# Mutating a nanobody against a bacterial sorting domain

A glutamate sits between two tyrosines on a strand of the target, offering a negative charge in aromatic surroundings. The target is a secretion system C-terminal sorting domain-containing protein from the Bacteroidota/Chlorobiota group, and the binder is a nanobody. Every structure and binding outcome here is inferred by computation, and none is measured.

Target sequence: MISSKHRNNQPEIPEKFSLKQNYPNPFNPITLIQFDIPKSGMVKLYIFDVTGRMIDVLVNEELSVGTYEYSFNAGELPSGVYFYKLESDGQKITKKMVLNK

Starting nanobody: QVQLQESGGGLVQAGGSLRLSCAASGGTSRIVVMAWFRQAPGKAREFAAGIDWRDGSTDYEDSVKGRFTISRDNAKNTMYLQMNSLKPEDTAVYYCAAAIYFNRDTRYREDNYQYWGKGTQVTVSS

Numbering is sequential along each chain rather than following an antibody scheme. Each step mutates the incumbent, the best design so far. At the outset, the binder's CDR3 loop lies along the target's Tyr68, Glu69 and Tyr70, while CDR1 reaches toward the target's Asn73.

## Step 1: Ser29Phe, Arg104Tyr and Arg109Ser

The Ser29Phe, Arg104Tyr and Arg109Ser variant is assessed for binding, and the prediction is a loss relative to the incumbent. In the starting binder, Ser29 hydrogen-bonds to the target's Asn73, Arg104 forms a salt bridge with its Glu69, and Arg109 only grazes its Asn9. The variant has no reliable pose, and the loss cannot be assigned to one mutation.

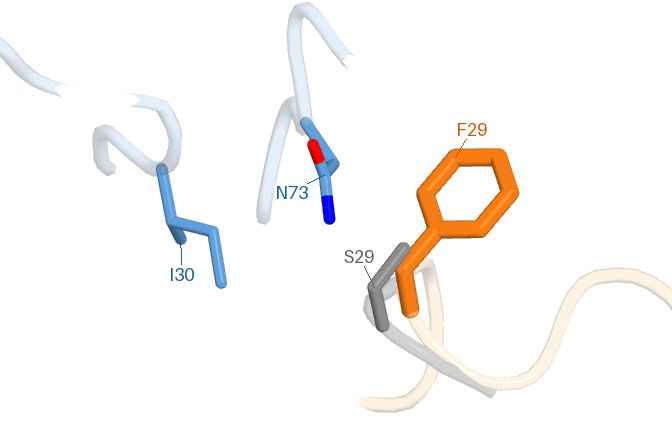
Ser29Phe near the target's Ile30 and Asn73, with the old side chain gray, the new one orange and target residues blue. In every panel, a dashed line is a polar contact in that particular model; the text goes by what most predictions agree on, which may be fewer bonds.

## Step 2: Ser29Phe

With Ser29Phe alone, the binder is predicted to hold the target less firmly. Phenylalanine at this CDR1 position adds bulk and lacks the hydroxyl that bonds to the target's Asn73. Either could matter, but the modelled complex is too uncertain to say.

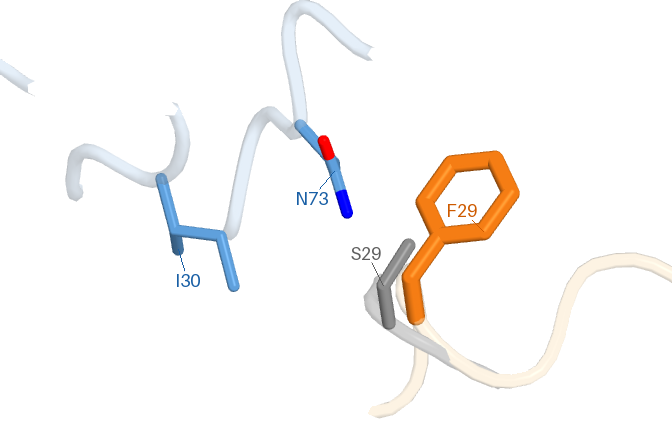
Ser29Phe with the target's Ile30 and Asn73.

## Step 3: Arg30Leu

Relative to the incumbent, Arg30Leu seems to disfavor complex formation in the model. The binder's Arg30, also in CDR1, hydrogen-bonds to the target's Tyr70, which a leucine side chain cannot do. No dependable pose emerges, but a purely nonpolar residue may suit this spot poorly.

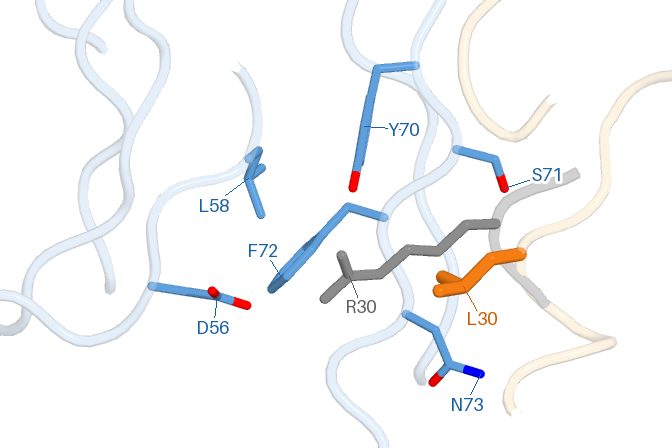
Arg30Leu beside the target's Tyr70, Ser71 and Asn73.

## Step 4: Asn103Ile

Set against the incumbent, Asn103Ile underperforms it in predicted binding. The binder's Asn103, in CDR3, rests against the target's Tyr68. Isoleucine trades a polar amide for a branched hydrocarbon, and its placement is unresolved. An aromatic neighbor is apparently not reason enough to make a residue hydrophobic.

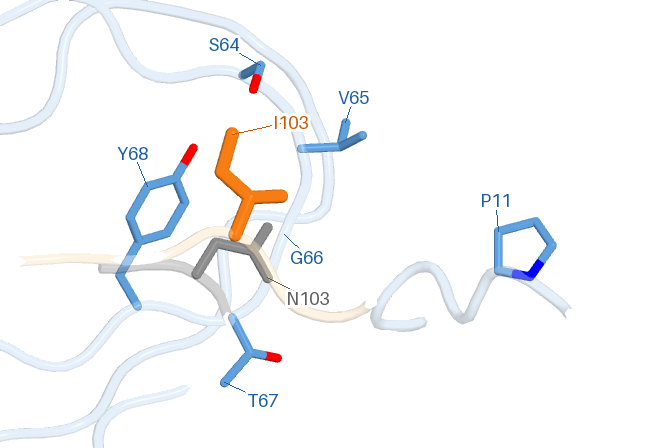
Asn103Ile near the target's Gly66, Thr67 and Tyr68.

## Step 5: Arg30Lys, Phe102Leu and Asp105Ser

Arg30Lys, Phe102Leu and Asp105Ser together give what is likely, by computation, a poorer binder than the incumbent. Lysine keeps the charge at position 30 but shortens its reach, and leucine could in principle keep Phe102's backbone bond to the target's Glu69. Serine removes a charge clash with the target's Glu12, though Asp105 also bonds to that residue's backbone. Without a trustworthy pose, these effects cannot be separated.

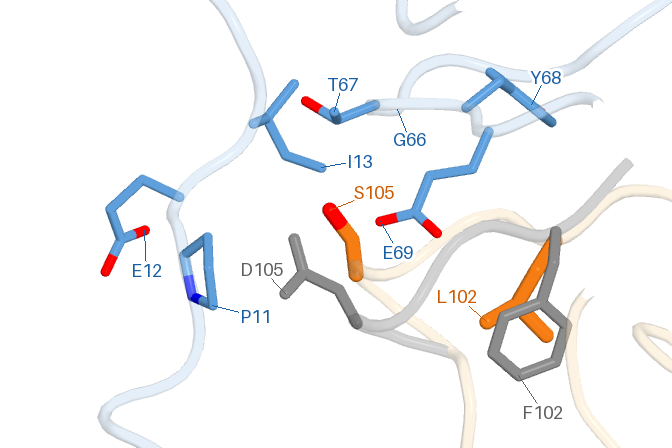
Asp105Ser and Phe102Leu with the target's Pro11, Glu12 and Glu69.

## Step 6: Asn103Phe, Arg104Tyr and Arg109Tyr

For the Asn103Phe, Arg104Tyr and Arg109Tyr variant, the computed result is a loss in binding. Aromatic rings replace polar CDR3 side chains, including the partner of the target's Glu69 and the neighbor of its Tyr68. The model finds no convincing placement for the binder.

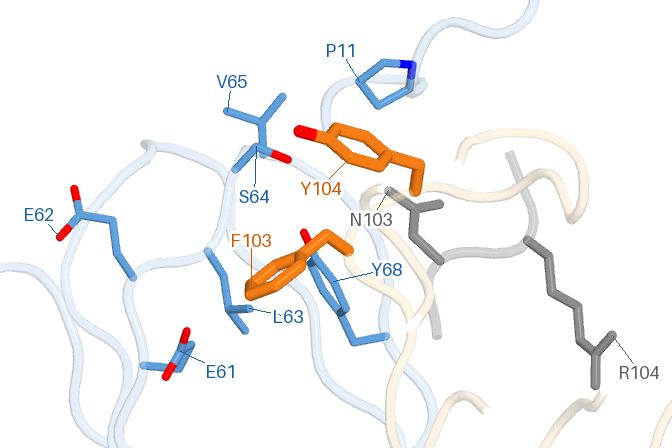
Asn103Phe and Arg104Tyr, laid onto the earlier design's pose, near the target's Leu63, Val65 and Tyr68.

## Step 7: Arg104Ser

With Arg104Ser, the binder is expected to grip the target less firmly. Serine is short and neutral, so it cannot reproduce arginine's salt bridge to the target's Glu69. The pose is again uncertain, but this single mutation suggests that the charge pair matters.

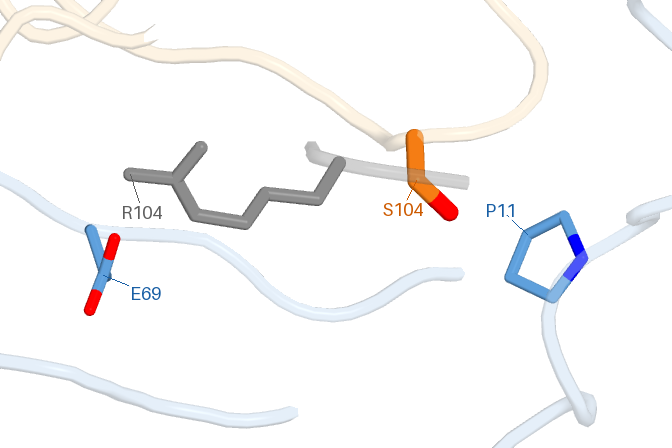
Arg104Ser with the target's Pro11 and Glu69.

## Step 8: Ser29Arg, Arg30Asn and Asp105Leu

Together, Ser29Arg, Arg30Asn and Asp105Leu are predicted to favor complex formation strongly, and this variant becomes the incumbent. The binder shifts on the target. Its Arg29 leaves the target's Asn73 to lie against Ile30, while its Asn30 exchanges the bond to the target's Tyr70 for bonds to Ser71 and Asn73.

At position 105, leucine removes a negative charge from beside the target's Glu12. It gives up the bond to that residue's backbone but extends its packing from Pro11 and Glu12 to Ile13, Val65 and Gly66, a largely nonpolar patch.

Elsewhere, the binder's Ile100 and Asn103 gain bonds to the target's backbone at Ser71 and Thr67, respectively. Ile100 loses contact with the target's Tyr70, and Tyr101 with its Glu61 and Leu63. No single mutation can claim the gain.

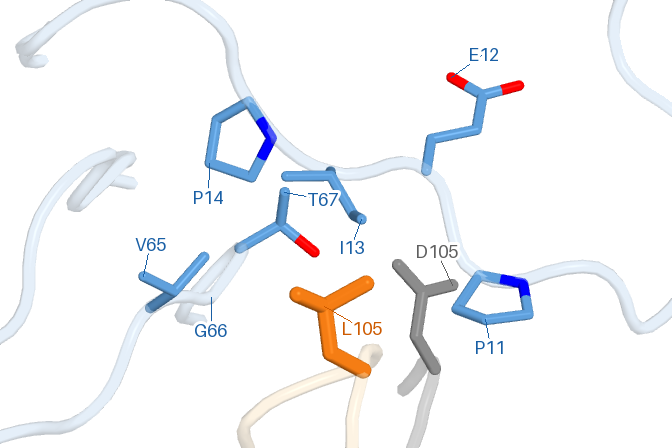
Asp105Leu among the target's Pro11, Glu12, Ile13, Val65 and Gly66.

## Step 9: Arg104Tyr

Arg104Tyr falls far short of the incumbent in predicted binding. Tyrosine keeps this position's backbone bond to the target's Thr67 and even hydrogen-bonds to Glu69, but the salt bridge is gone. The pose moves, and despite some new contacts, the binder's Asn30 loses backbone bonds with the target's Ser71. As with serine, a neutral side chain seems a poor substitute for the positive charge.

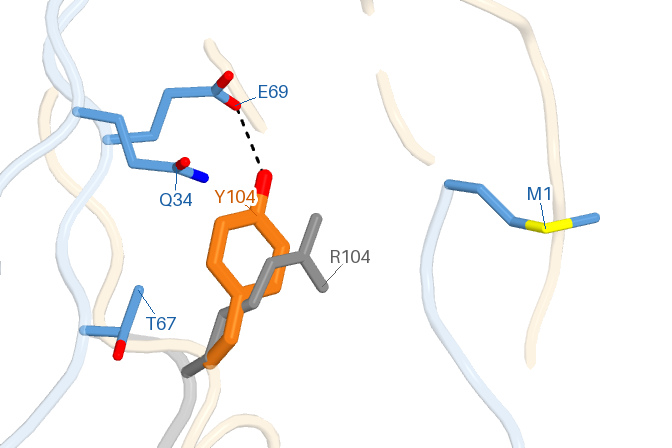
Arg104Tyr with the target's Thr67 and Glu69.

## Step 10: Ile100Val, Phe102Leu and Asn103Gly

Ile100Val, Phe102Leu and Asn103Gly yield what is expected to be a much poorer binder, with no credible pose. In the incumbent, positions 100 and 102 pair with the target's backbone at Ser71 and Glu69, and Asn103 bonds to its Val65, Thr67 and Tyr68. Glycine removes the amide and adds flexibility, which may unsettle the loop, though the other mutations could contribute.

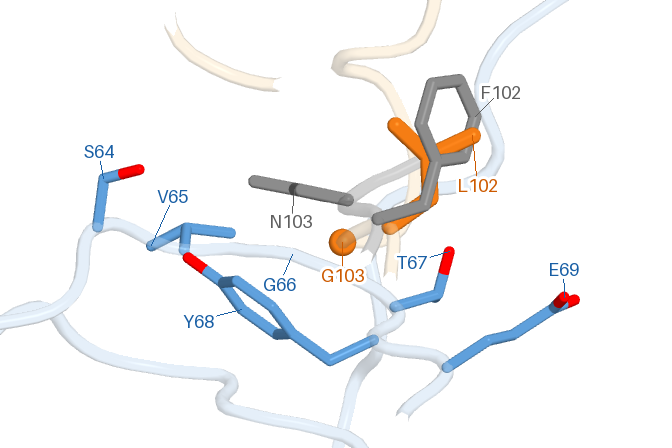
Asn103Gly and Phe102Leu, laid onto the earlier design's pose, along the target's Val65 to Glu69.

## Step 11: Arg29Leu, Leu105Ile and Arg107Tyr

When Arg29Leu, Leu105Ile and Arg107Tyr are examined together, the prediction is a large loss in binding. The binder's Leu29 still touches the target's Ile30, and Tyr107 reaches its Ser3 in a shifted pose. Ile105 keeps the target's Ile13 and Gly66 but loses Pro11, Glu12 and Val65. Side-chain shape may matter here, although this step does not isolate it.

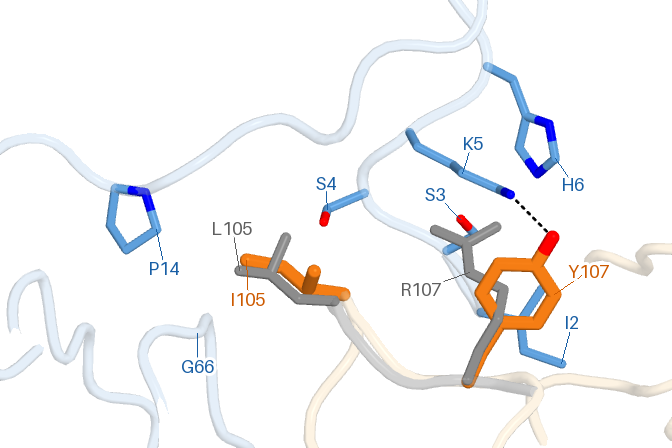
Leu105Ile and Arg107Tyr with the target's Ser3, Pro14 and Gly66.

## Step 12: Leu105Trp

With Leu105Trp, the binder is predicted to hold the target far less firmly. Leucine fits between the target's loop at Pro11 to Ile13 and its Val65 and Gly66. Tryptophan cannot be placed with confidence, and its rigid double ring may be too large for the space.

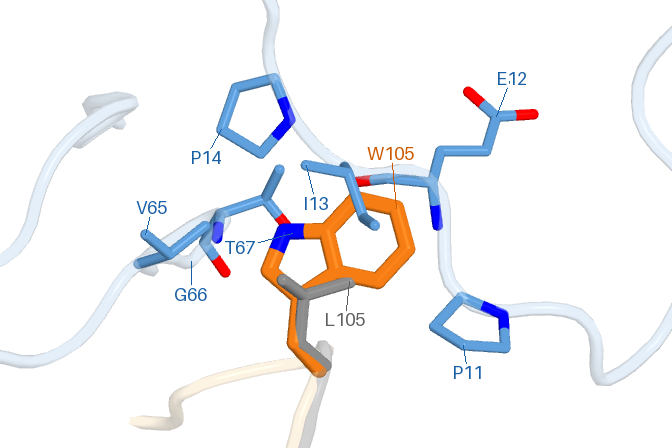
Leu105Trp, laid onto the earlier design's pose, near the target's Pro11, Ile13 and Val65.

## Step 13: Asn30Asp

Asn30Asp appears in the model to disfavor complex formation sharply. Aspartate keeps a bond from its backbone to the target's Ser71 but loses asparagine's other contacts with Ser71, Asn73 and Ile30. The binder's Ile100 also unpairs from Ser71, and its Tyr101 leaves the target's Val59 and Tyr68. A negative charge may be unwelcome here, with effects that spread into CDR3.

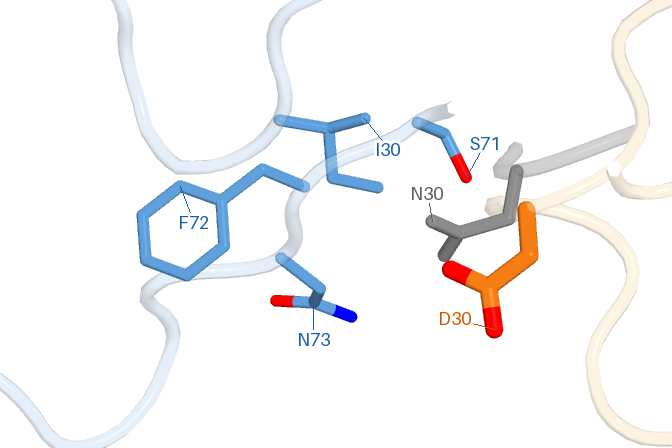
Asn30Asp beside the target's Ile30, Ser71 and Asn73.

## Step 14: Asn30Ser

Asn30Ser outperforms the incumbent in predicted binding and takes its place. Like aspartate, serine retains only its backbone bond to the target's Ser71, but it is neutral and the CDR3 contacts survive. The contacts do not explain the gain, though they suggest that asparagine's side-chain bonds are dispensable.

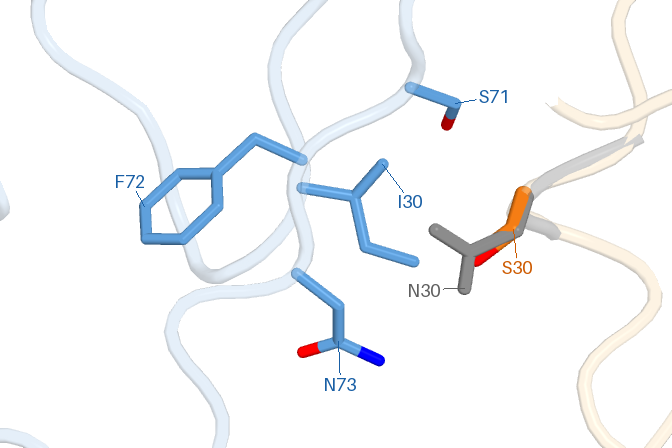
Asn30Ser beside the target's Ile30, Ser71 and Asn73.

## Step 15: Tyr101Phe

Tyr101Phe makes what is likely, by computation, a better binder, and it is carried forward. The ring at this CDR3 position already lies against the target's Val59, Tyr68 and Tyr70. Without the hydroxyl it also reaches Phe35 and Leu63, probably because a nonpolar tip settles more easily into this hydrophobic pocket. The binder's Tyr108 additionally meets the target's Ser4.

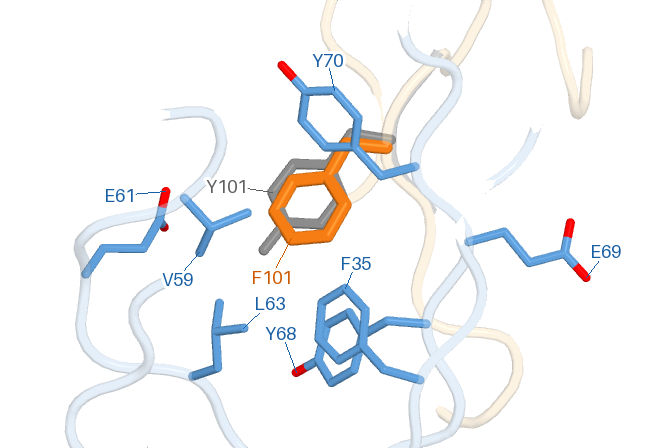
Tyr101Phe among the target's Phe35, Val59, Leu63, Tyr68 and Tyr70.

## Step 16: Arg29Ser, Phe102Leu and Arg104Asp

For Arg29Ser, Phe102Leu and Arg104Asp, the computed outcome is a large loss in binding. The binder's Ser29 bonds to the target's Ser71 and Asn73, and Leu102 keeps the backbone bond to Glu69. Asp104 abandons the target's Thr67 and Glu69 for a salt bridge with Arg7. The pose shifts, and the binder's Ser30 and Ile100 both release the target's Ser71. Charge reversal is a plausible cause, but it is not tested alone.

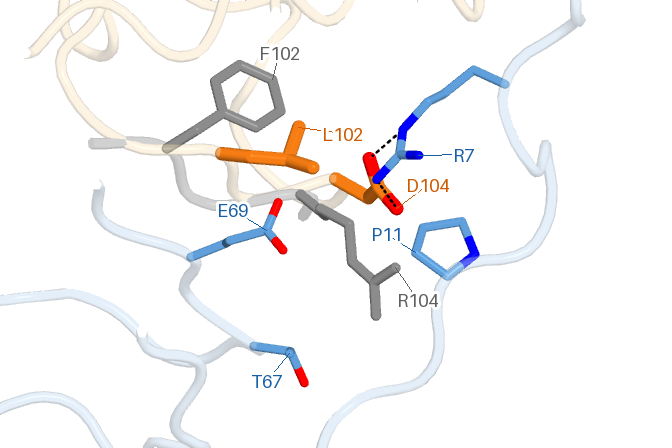
Arg104Asp and Phe102Leu with the target's Arg7, Thr67 and Glu69.

## Step 17: Asn103Tyr

With Asn103Tyr, the modelled hold on the target is much weaker, and no reliable pose is found. Asparagine's compact amide bonds to the target's backbone at Val65 and Thr67 and to its Tyr68. A bulky ring is unlikely to reproduce that geometry, consistent with the losses in the other variants that replace this amide.

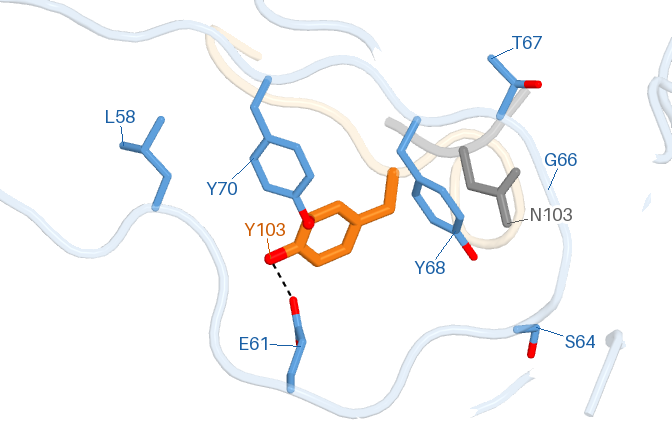
Asn103Tyr near the target's Gly66, Thr67 and Tyr68.

## Step 18: Arg29Ser, Ser30Arg and Leu105Gly

Arg29Ser, Ser30Arg and Leu105Gly are predicted to disfavor complex formation strongly. The binder's Arg30 adds contacts with the target's Ser71 and Asn73, but Ser29 only brushes Ile30 and Ser71. Gly105 vacates the nonpolar patch, and Asn103 loses its bond to the target's Thr67. The lost packing may contribute, though the CDR1 mutations cannot be excluded.

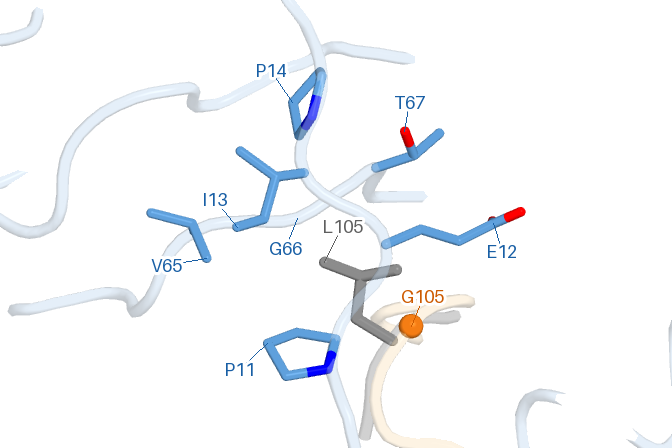
Leu105Gly with the target's Pro11, Ile13, Val65 and Gly66.

## Step 19: Leu105Tyr

Leu105Tyr underperforms the incumbent in predicted binding. Tyrosine still packs against the target's Ile13, Val65 and Gly66 but loses Pro11, and the binder's Tyr108 leaves the target's Ser4. The patch seems to accommodate a flat ring less well than leucine.

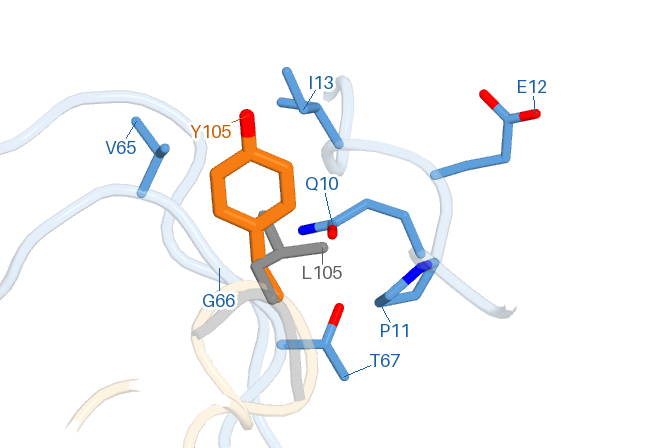
Leu105Tyr with the target's Pro11, Ile13, Val65 and Gly66.

## The resulting design

The best design overall comes from step 15 and differs from the start by Ser29Arg, Arg30Ser, Tyr101Phe and Asp105Leu. It is predicted to bind far better than the starting nanobody, with a confidently modelled interface.

Final sequence: QVQLQESGGGLVQAGGSLRLSCAASGGTRSIVVMAWFRQAPGKAREFAAGIDWRDGSTDYEDSVKGRFTISRDNAKNTMYLQMNSLKPEDTAVYYCAAAIFFNRLTRYREDNYQYWGKGTQVTVSS

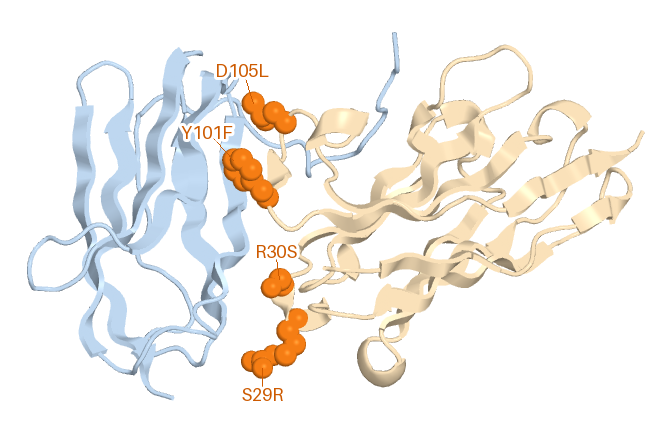
The whole final complex, with the target pale blue, the binder pale orange and the side chains that differ from the start as orange spheres.

## What this target wants from a binder

The predictions favor a CDR3 that pairs backbone to backbone with the target's strand, with binder positions 100, 102 and 104 meeting Ser71, Glu69 and Thr67. Its side chains work best as a nonpolar ring at 101 for the pocket around the target's Phe35 and Leu63, a compact amide at 103 for the backbone at Val65 and Thr67, arginine at 104 for Glu69, and leucine at 105 for the patch around Pro11, Ile13 and Val65.

In CDR1, they favor a small, neutral, polar residue at 30, whose backbone bonds to the target's Ser71. Arginine at 29 accompanies the best designs but is never tested alone.

The predictions argue against a negative charge or leucine at 30, replacing the amide at 103, removing the positive charge at 104, and putting a bulky aromatic at 105.